Scientist: The target is an SRPBCC domain-containing protein from an unclassified Dyadobacter, and the binder is a 92-residue minibinder.
Target: MEKKRIKKSITIDASKEKVWDVLMLDNYNSIWYACFSEGTVAVTDWQVGSKVIFKDGSENGLIGTVMINEPSKMLSVTYTGMLEGGKEDYESEAAKDFAGSEETYVLSENNNVTTLDISVDMGADYFDMMTEAWDHALVSIKELSENKN
Starting binder: SSASDRSGARILERIMYYAGAILKNKDLSDEEKLQKLKDLFKRHRDFFKRRRLIRKFAKKLVRKMKRIFPEVVEKFEEFLEEFDAELEAELN

Here is the predicted structure of the unmutated complex.
Amino acid sequence: MEKKRIKKSITIDASKEKVWDVLMLDNYNSIWYACFSEGTVAVTDWQVGSKVIFKDGSENGLIGTVMINEPSKMLSVTYTGMLEGGKEDYESEAAKDFAGSEETYVLSENNNVTTLDISVDMGADYFDMMTEAWDHALVSIKELSENKN
Amino acid sequence: SSASDRSGARILERIMYYAGAILKNKDLSDEEKLQKLKDLFKRHRDFFKRRRLIRKFAKKLVRKMKRIFPEVVEKFEEFLEEFDAELEAELN
Repeated sequence: MEKKRIKKSITIDASKEKVWDVLMLDNYNSIWYACFSEGTVAVTDWQVGSKVIFKDGSENGLIGTVMINEPSKMLSVTYTGMLEGGKEDYESEAAKDFAGSEETYVLSENNNVTTLDISVDMGADYFDMMTEAWDHALVSIKELSENKN
Repeated sequence: SSASDRSGARILERIMYYAGAILKNKDLSDEEKLQKLKDLFKRHRDFFKRRRLIRKFAKKLVRKMKRIFPEVVEKFEEFLEEFDAELEAELN
């Protein structure tokens, strides 16, 4: 399947530490993950080299490895397989064809304004739909980050 | 939150990776391919149910595959029309 890369940037009136919490903590990321699929959660300890499963309520999802975790600076995940009906699939032709896709978040802060840059690989046919989903997700991340707790 | 009707492109991409692998599998008869494609979409019924735009897009993607796998995909398109109609009836 031909792959294409989404790159987007958004400015957020919050510290990079707050934006990082919105990206990484379950109570925040479950909210903006819903822009991609309702009920999606990340099952992981976020440690470099650890597995991450982005799992929906039907026990389906995507499996990756945390490649970079620099708190308040950078998160990168490289996909390695798929979750299908609760079963981890790394070896099927489907899973091997998907493997190697990357998803990366970069934060930089200047004067209490954080720039979030995202870079996400996907199938070229899905680029327009996924671009729209990321637009909604980035707005959600911004709103969550700018709200006072 | 209620953006789920339009979102789901990444999930559909995953499902279509599996559909492609089924169609390309030389160890399967056309009848086995068709049954596995039906089972694949039925397993993801809850995902498809509320995502009308995703169902419409999935039909377009499947139609593109007919150029390569005309016999299996033609029968699978018949299933997809029934599948879509069943889900629409449940939403109404």
The structures and the binding outcomes here are all computed from modeled complexes of target and binder, not measured.

Trial 1 makes two mutations in the binder's first helix, R10K and Y17F. R10 lies against the target's L62 and M130, and its side chain hydrogen-bonds to the backbone of D121. Y17 sits among the target's M1, M82, A94, D97 and F98. What happens?

Colleague: The pair is predicted to destabilize the complex severely, so the starting design stays the reference. The model finds no dependable placement for the variant, so there are no new contacts to read. Lysine keeps arginine's charge but has less capacity for hydrogen bonding, which may matter at position 10. The trial can't separate that from the loss of tyrosine's hydroxyl.

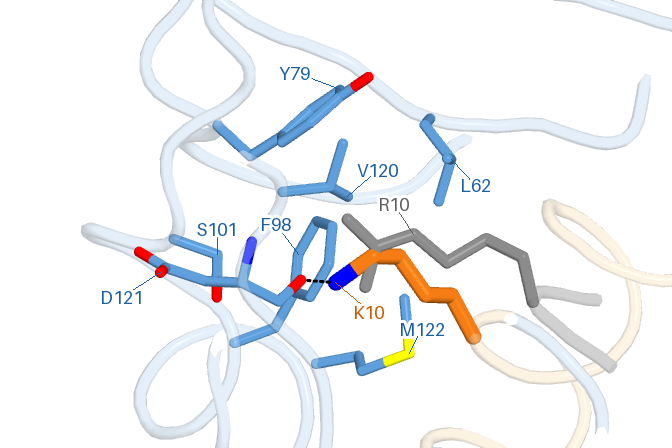
R10K near the target's L62, D121 and M122, with the old side chain gray, the new one orange and target residues blue. Throughout, dashed lines are the polar contacts of just the one model drawn; the text goes by what most predictions agree on, which may be fewer bonds.

Scientist: Trial 2 returns to the starting design and makes A9N. This alanine, early in the first helix, touches the target's M129 and M130.

Colleague: Predicted affinity decreases sharply, and the reference is unchanged. Again no reliable pose emerges. A likely reason is that asparagine is larger and polar, where a small nonpolar residue had been facing two methionines.

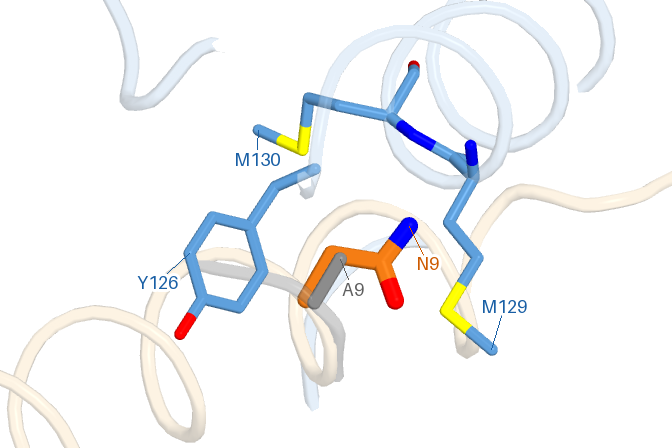
A9N laid onto the earlier design's pose, beside the target's Y126, M129 and M130.

Scientist: In trial 3 the mutation is E13W, one turn further along that helix. E13 rests on the target's M122 and Y126, and its side chain hydrogen-bonds to the backbone of G123.

Colleague: It is expected to be a far weaker binder, and it is not kept. The variant's position can't be modeled with confidence. Tryptophan is much bulkier than glutamate and carries no charge, so it may neither fit the same space nor replace the hydrogen bond to G123.

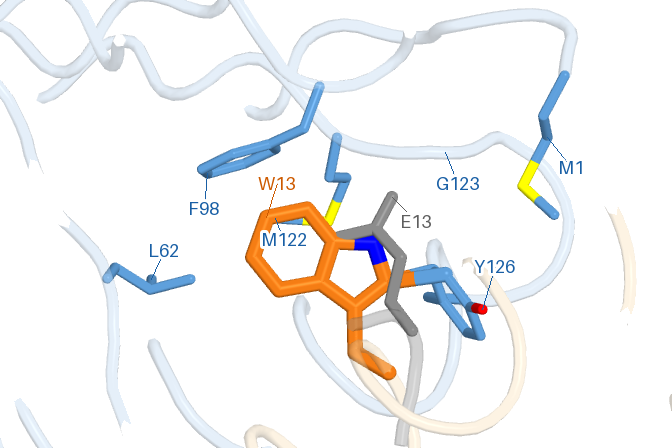
E13W near the target's M122, G123 and Y126.

Scientist: Trial 4 moves to the third helix with L61I. L61 covers the target's D125 and Y126.

Colleague: This one is predicted to stabilize the complex, and it becomes the new reference. I61 still meets Y126 but no longer D125. Elsewhere, the backbones of A9 and R10 now hydrogen-bond with the backbone of the target's F36, while R10 and E13 lose their bonds to D121 and G123. With contacts both gained and lost, the reason for the improvement isn't clear.

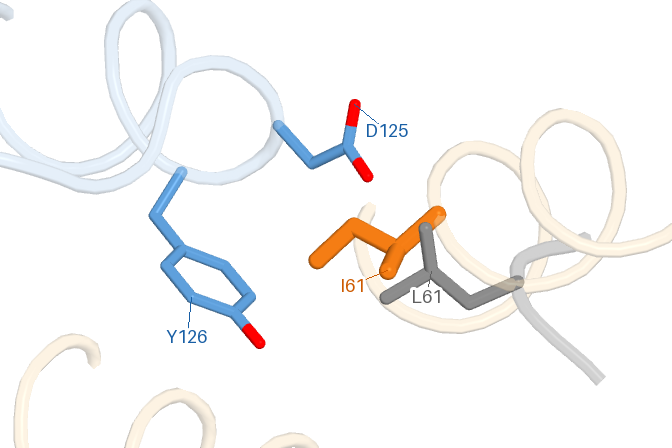
L61I beside the target's D125 and Y126.

Scientist: With I61 in place, trial 5 makes A9D. A9 now has that backbone pairing with F36 as well as its contacts with M129 and M130.

Colleague: Predicted binding is much weaker, and the reference stays. No trustworthy pose is available. Aspartate puts a negative charge next to two nonpolar methionines, which probably costs more than it returns.

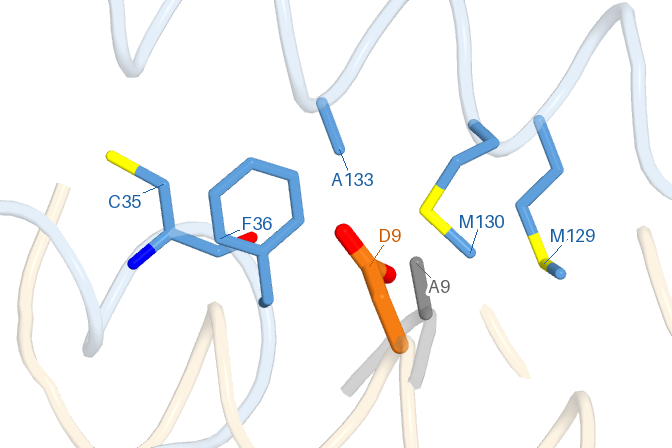
A9D laid onto the earlier design's pose, near the target's F36, M129 and M130.

Scientist: Trial 6 repeats A9N, this time on the reference with I61. The alanine's contacts are the same as in trial 5.

Colleague: It ranks far lower, just as it did on the starting design, and is dropped. The model can't settle on a pose here either. The change of background hasn't rescued asparagine, which fits the idea that its size and polarity suit this spot poorly.

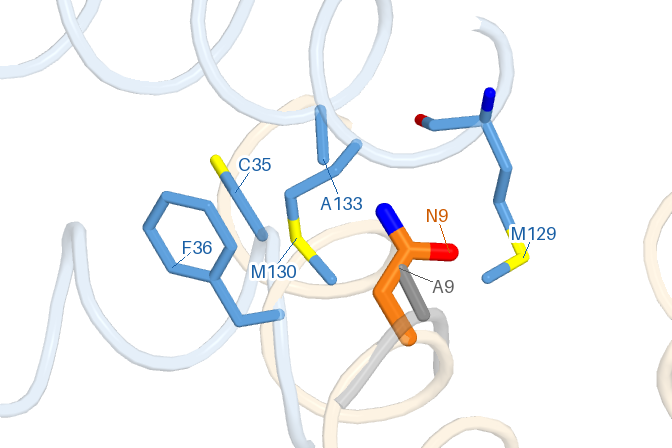
A9N laid onto the earlier design's pose, near the target's F36, M129 and M130.

Scientist: Trial 7 combines G20H with I61F. G20, in the first helix, has no steady contact with the target, and I61 touches Y126.

Colleague: Together they are predicted to destabilize the complex strongly, so I61 remains. Yet the new side chains do find partners: H20 meets the target's M1, and F61 reaches both D125 and Y126. The losses are elsewhere, where A9 and E13 let go of M130 and Y17 lets go of A94. Adding a large side chain at G20 may shift the helix, but this pair can't show which mutation is responsible.

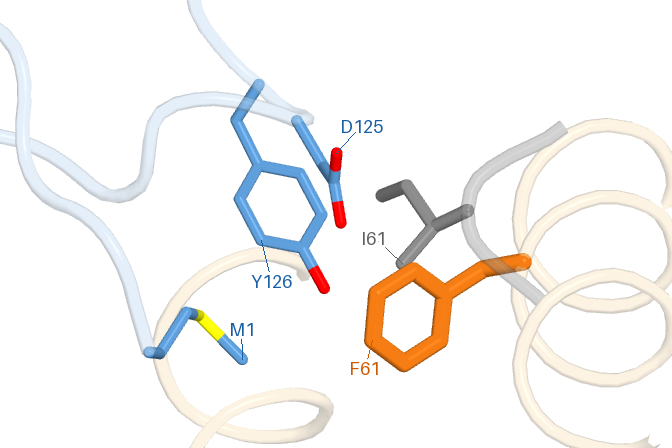
I61F beside the target's D125 and Y126, with M1 also drawn.

Scientist: Trial 8 tests R10K alone. In the reference, R10 touches F36, L62 and M130, forms a salt bridge with the target's E103, and pairs through its backbone with F36.

Colleague: Predicted affinity falls steeply, and R10 stays. The pose is too uncertain to give new contacts. Lysine could still carry the charge, so charge alone seems not to be enough; arginine's greater hydrogen-bonding capacity is a plausible difference.

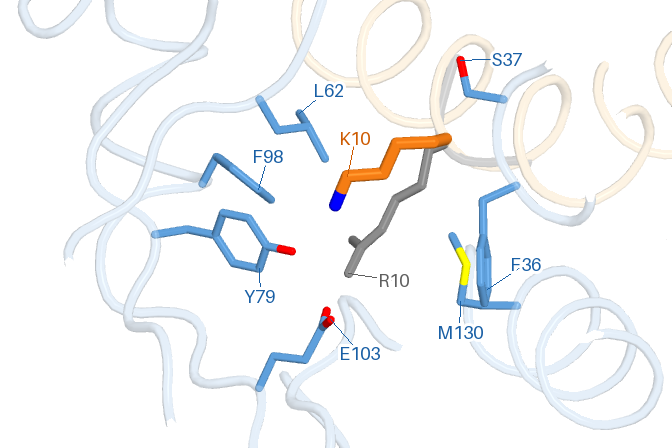
R10K laid onto the earlier design's pose, near the target's F36, L62, E103 and M130.

Scientist: Trial 9 pairs F57Y with K64L, both in the third helix. F57 lies on the target's M129, while K64 forms a salt bridge with D125.

Colleague: The double mutant is expected to be a much weaker binder, and neither mutation is carried forward. Y57 keeps its contact with M129, but L64 has no steady contact with the target, and I61 also loses Y126. Losing a positive charge opposite D125 is the likelier problem, though the two mutations aren't separated here.

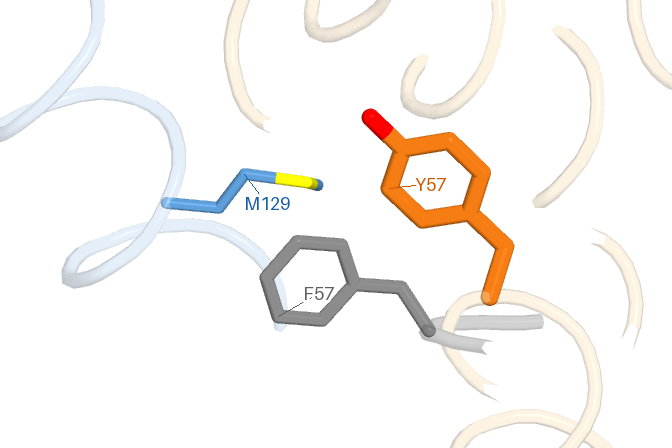
F57Y at the target's M129, with the old binder laid onto the new pose.

Scientist: Trial 10 is F57V, alone. The old residue again has M129 as its partner.

Colleague: It ranks far lower, leaving the reference as it was. No confident contacts can be assigned to V57. Valine is nonpolar too, but it is smaller and not aromatic, so it probably covers the methionine less well.

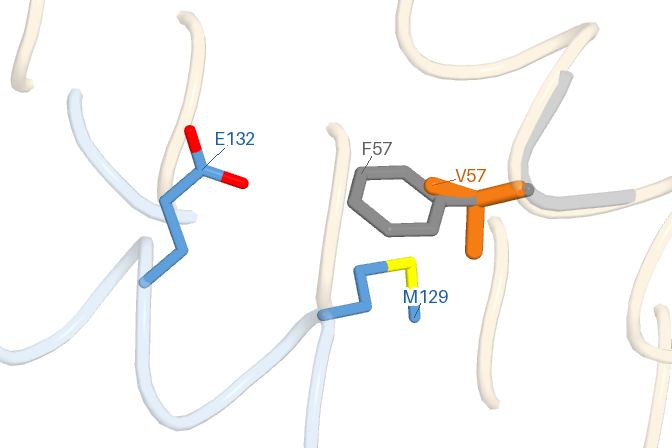
F57V laid onto the earlier design's pose, near the target's M129 and E132.

Scientist: Trial 11 joins R10Y to I54V. R10 has the contacts listed for trial 8, and I54, in the third helix, makes only slight contact with M129.

Colleague: Predicted binding is far weaker, and both mutations are discarded. The modeled pose is unreliable. Tyrosine has no positive charge to pair with E103, which may explain much of the loss, but I54V can't be ruled out as a contributor.

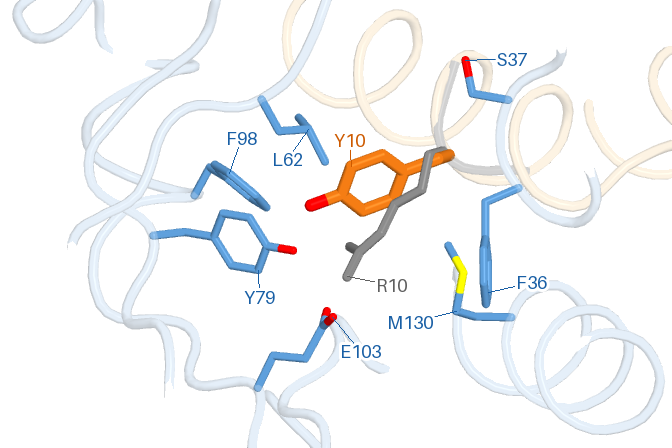
R10Y laid onto the earlier design's pose, near the target's F36, L62, E103 and M130.

Scientist: In trial 12, L12W and R14N come together in the first helix. L12 touches M129. R14 lies along the target's N60 and M82 and forms a salt bridge with E84.

Colleague: The pair is predicted to destabilize the complex badly, and the reference holds. W12 still meets M129. N14 keeps M82 and hydrogen-bonds to the backbone of G61, but gives up N60 and the salt bridge. Asparagine's shorter side chain may cover less of this surface, although the bulk of W12 could equally be at fault.

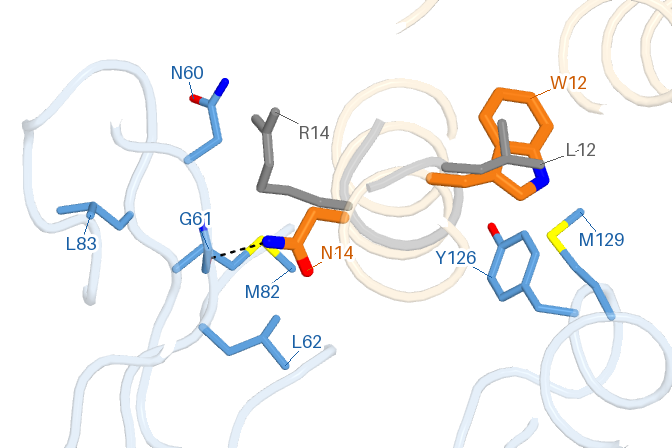
R14N and L12W near the target's N60, G61, M82 and M129.

Scientist: Trial 13 makes R10Q and M16V. R10's contacts are unchanged, and M16 rests on the target's Y126.

Colleague: Predicted affinity drops heavily, and neither mutation is kept. There is no dependable pose to interpret. Glutamine can hydrogen-bond but is uncharged, so it can't replace the salt bridge with E103; how much M16V adds is unknown.

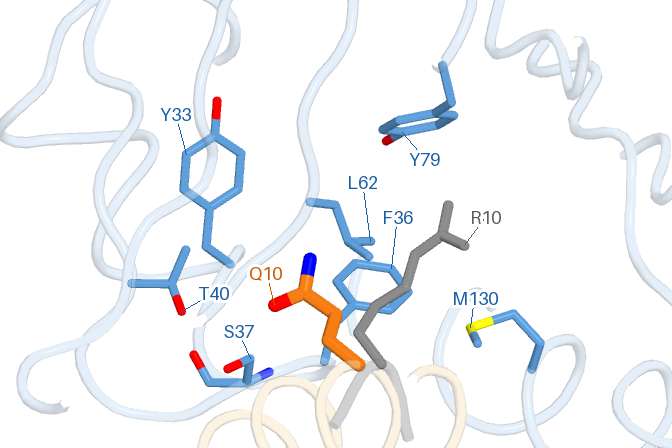
R10Q laid onto the earlier design's pose, near the target's F36, L62, Y79 and M130.

Scientist: Trial 14 goes back to position 57 with F57Q, where phenylalanine sits on M129.

Colleague: It is expected to be a weaker binder, plainly so but less drastically than F57V, and it is set aside. Q57 still touches M129 and adds a side-chain hydrogen bond to the backbone of D125. That extra bond evidently doesn't make up for replacing a nonpolar aromatic ring with a polar chain.

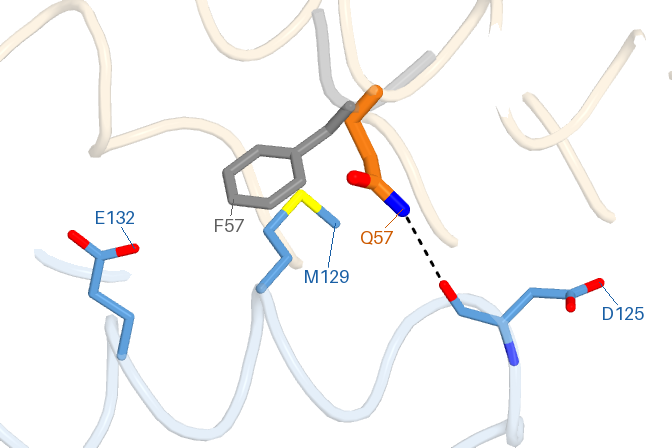
F57Q near the target's D125, M129 and E132.

Scientist: Trial 15 is R14E. The arginine still has N60, M82 and its salt bridge with E84.

Colleague: The complex is predicted to be strongly destabilized, so R14 stays for now. The variant can't be placed with confidence. Glutamate has the same negative charge as the target's E84, so repulsion is the likely reason.

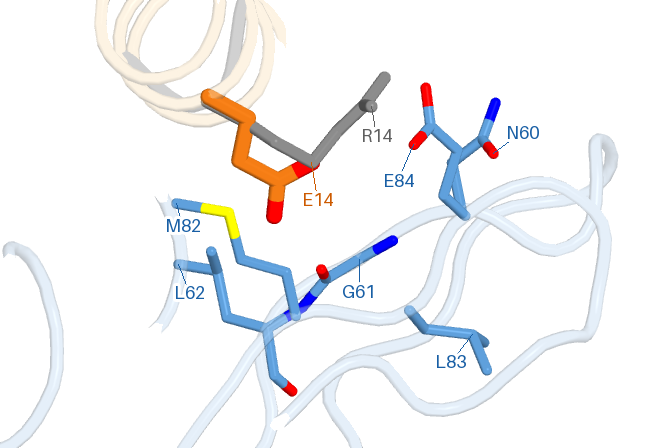
R14E laid onto the earlier design's pose, near the target's N60, M82 and E84.

Scientist: Trial 16 combines R14M with I61F. R14 has the contacts just described, and I61 touches Y126.

Colleague: Predicted binding is stronger, and the double mutant becomes the reference. M14 keeps N60 and M82 without the salt bridge, while F61 meets both Y126 and M129. R6 now forms a salt bridge with the target's E38, and R10 hydrogen-bonds to Y79. Two larger nonpolar contacts may outweigh the lost charge pair, but the gain belongs to the pair, not to either mutation alone.

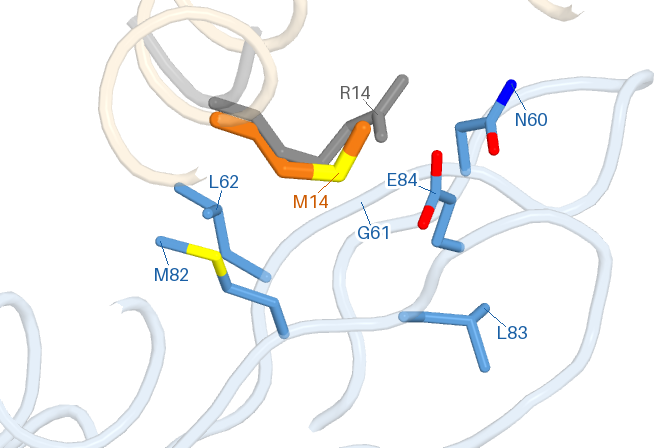
R14M near the target's N60, M82 and E84.

Scientist: On that reference, trial 17 makes F57Y. F57 still lies against M129.

Colleague: It ranks about level, so F57 is retained. Y57 keeps M129 and gains a hydrogen bond to the target's E132, while R6 exchanges its salt bridge with E38 for contact with H136. Tyrosine preserves the aromatic ring, which may be why it is tolerated.

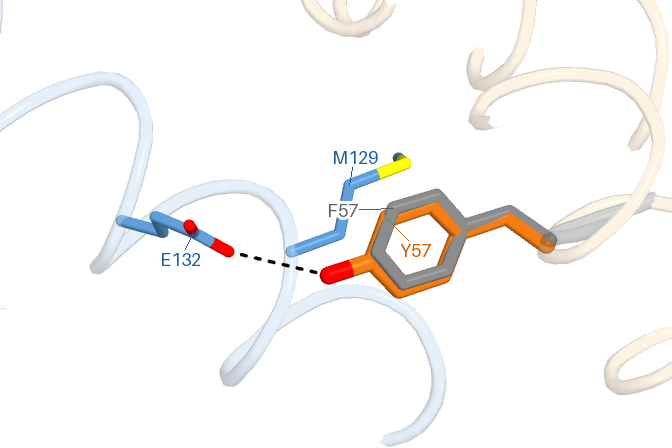
F57Y near the target's M129 and E132.

Scientist: Trial 18 puts A9N together with E13V. A9 touches M129 and pairs with F36 through its backbone; E13 touches Y126.

Colleague: Predicted affinity is essentially unchanged, and the reference stands. N9 keeps the F36 pairing and touches M129 and M130, and V13 meets Y126 and M130. R6 and R10 lose their bonds to E38 and Y79. Compact, nonpolar V13 may help offset N9, but the newer background could matter as well.

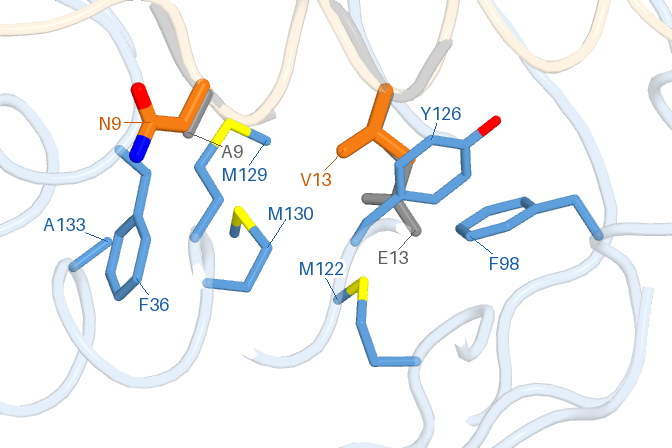
A9N and E13V near the target's F36, Y126, M129 and M130.

Scientist: Which design is best overall, and what does it teach about this target?

Colleague: The best is the design from trial 16, carrying R14M and L61F relative to the start. It is predicted to bind far more strongly than the starting design.
Best design: SSASDRSGARILEMIMYYAGAILKNKDLSDEEKLQKLKDLFKRHRDFFKRRRLIRKFAKKFVRKMKRIFPEVVEKFEEFLEEFDAELEAELN

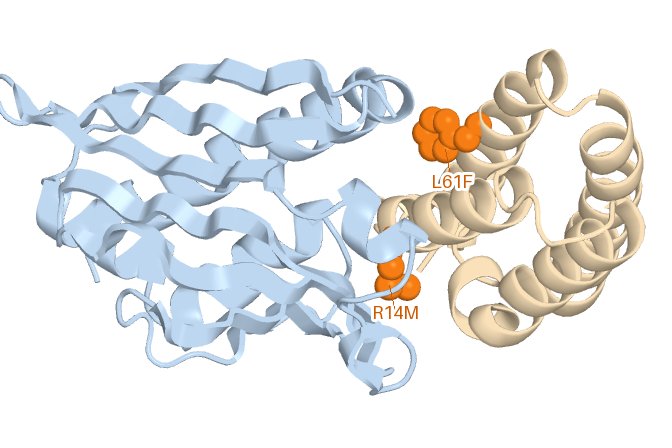
The whole complex, with the target pale blue, the binder pale orange and the side chains that differ from the start as orange spheres.

Scientist: So what does this target want from a binder?

Colleague: The predictions favor arginine at position 10 above all. It touches F36, L62 and M130 and forms a salt bridge with E103. Lysine fails there on its own, and tyrosine and glutamine fail in pairs. Position 9 favors a small, nonpolar residue beside M129: aspartate fails, and asparagine is tolerated only alongside E13V in the later background.

Around Y126 and M129, the third helix favors nonpolar bulk. Position 57 wants an aromatic ring, with phenylalanine or tyrosine preferred over valine or glutamine. Phenylalanine at 61 does well with R14M but not with G20H, so its own effect remains open. A positive charge at 64, facing D125, looks worth keeping, though K64L was tried only with F57Y.

Position 14 favors a long side chain over N60 and M82. Methionine serves in the best design, while glutamate, near E84, should be avoided. There, R43 and H44 still engage E84. At position 13, avoid tryptophan; valine is tolerated, at least together with A9N.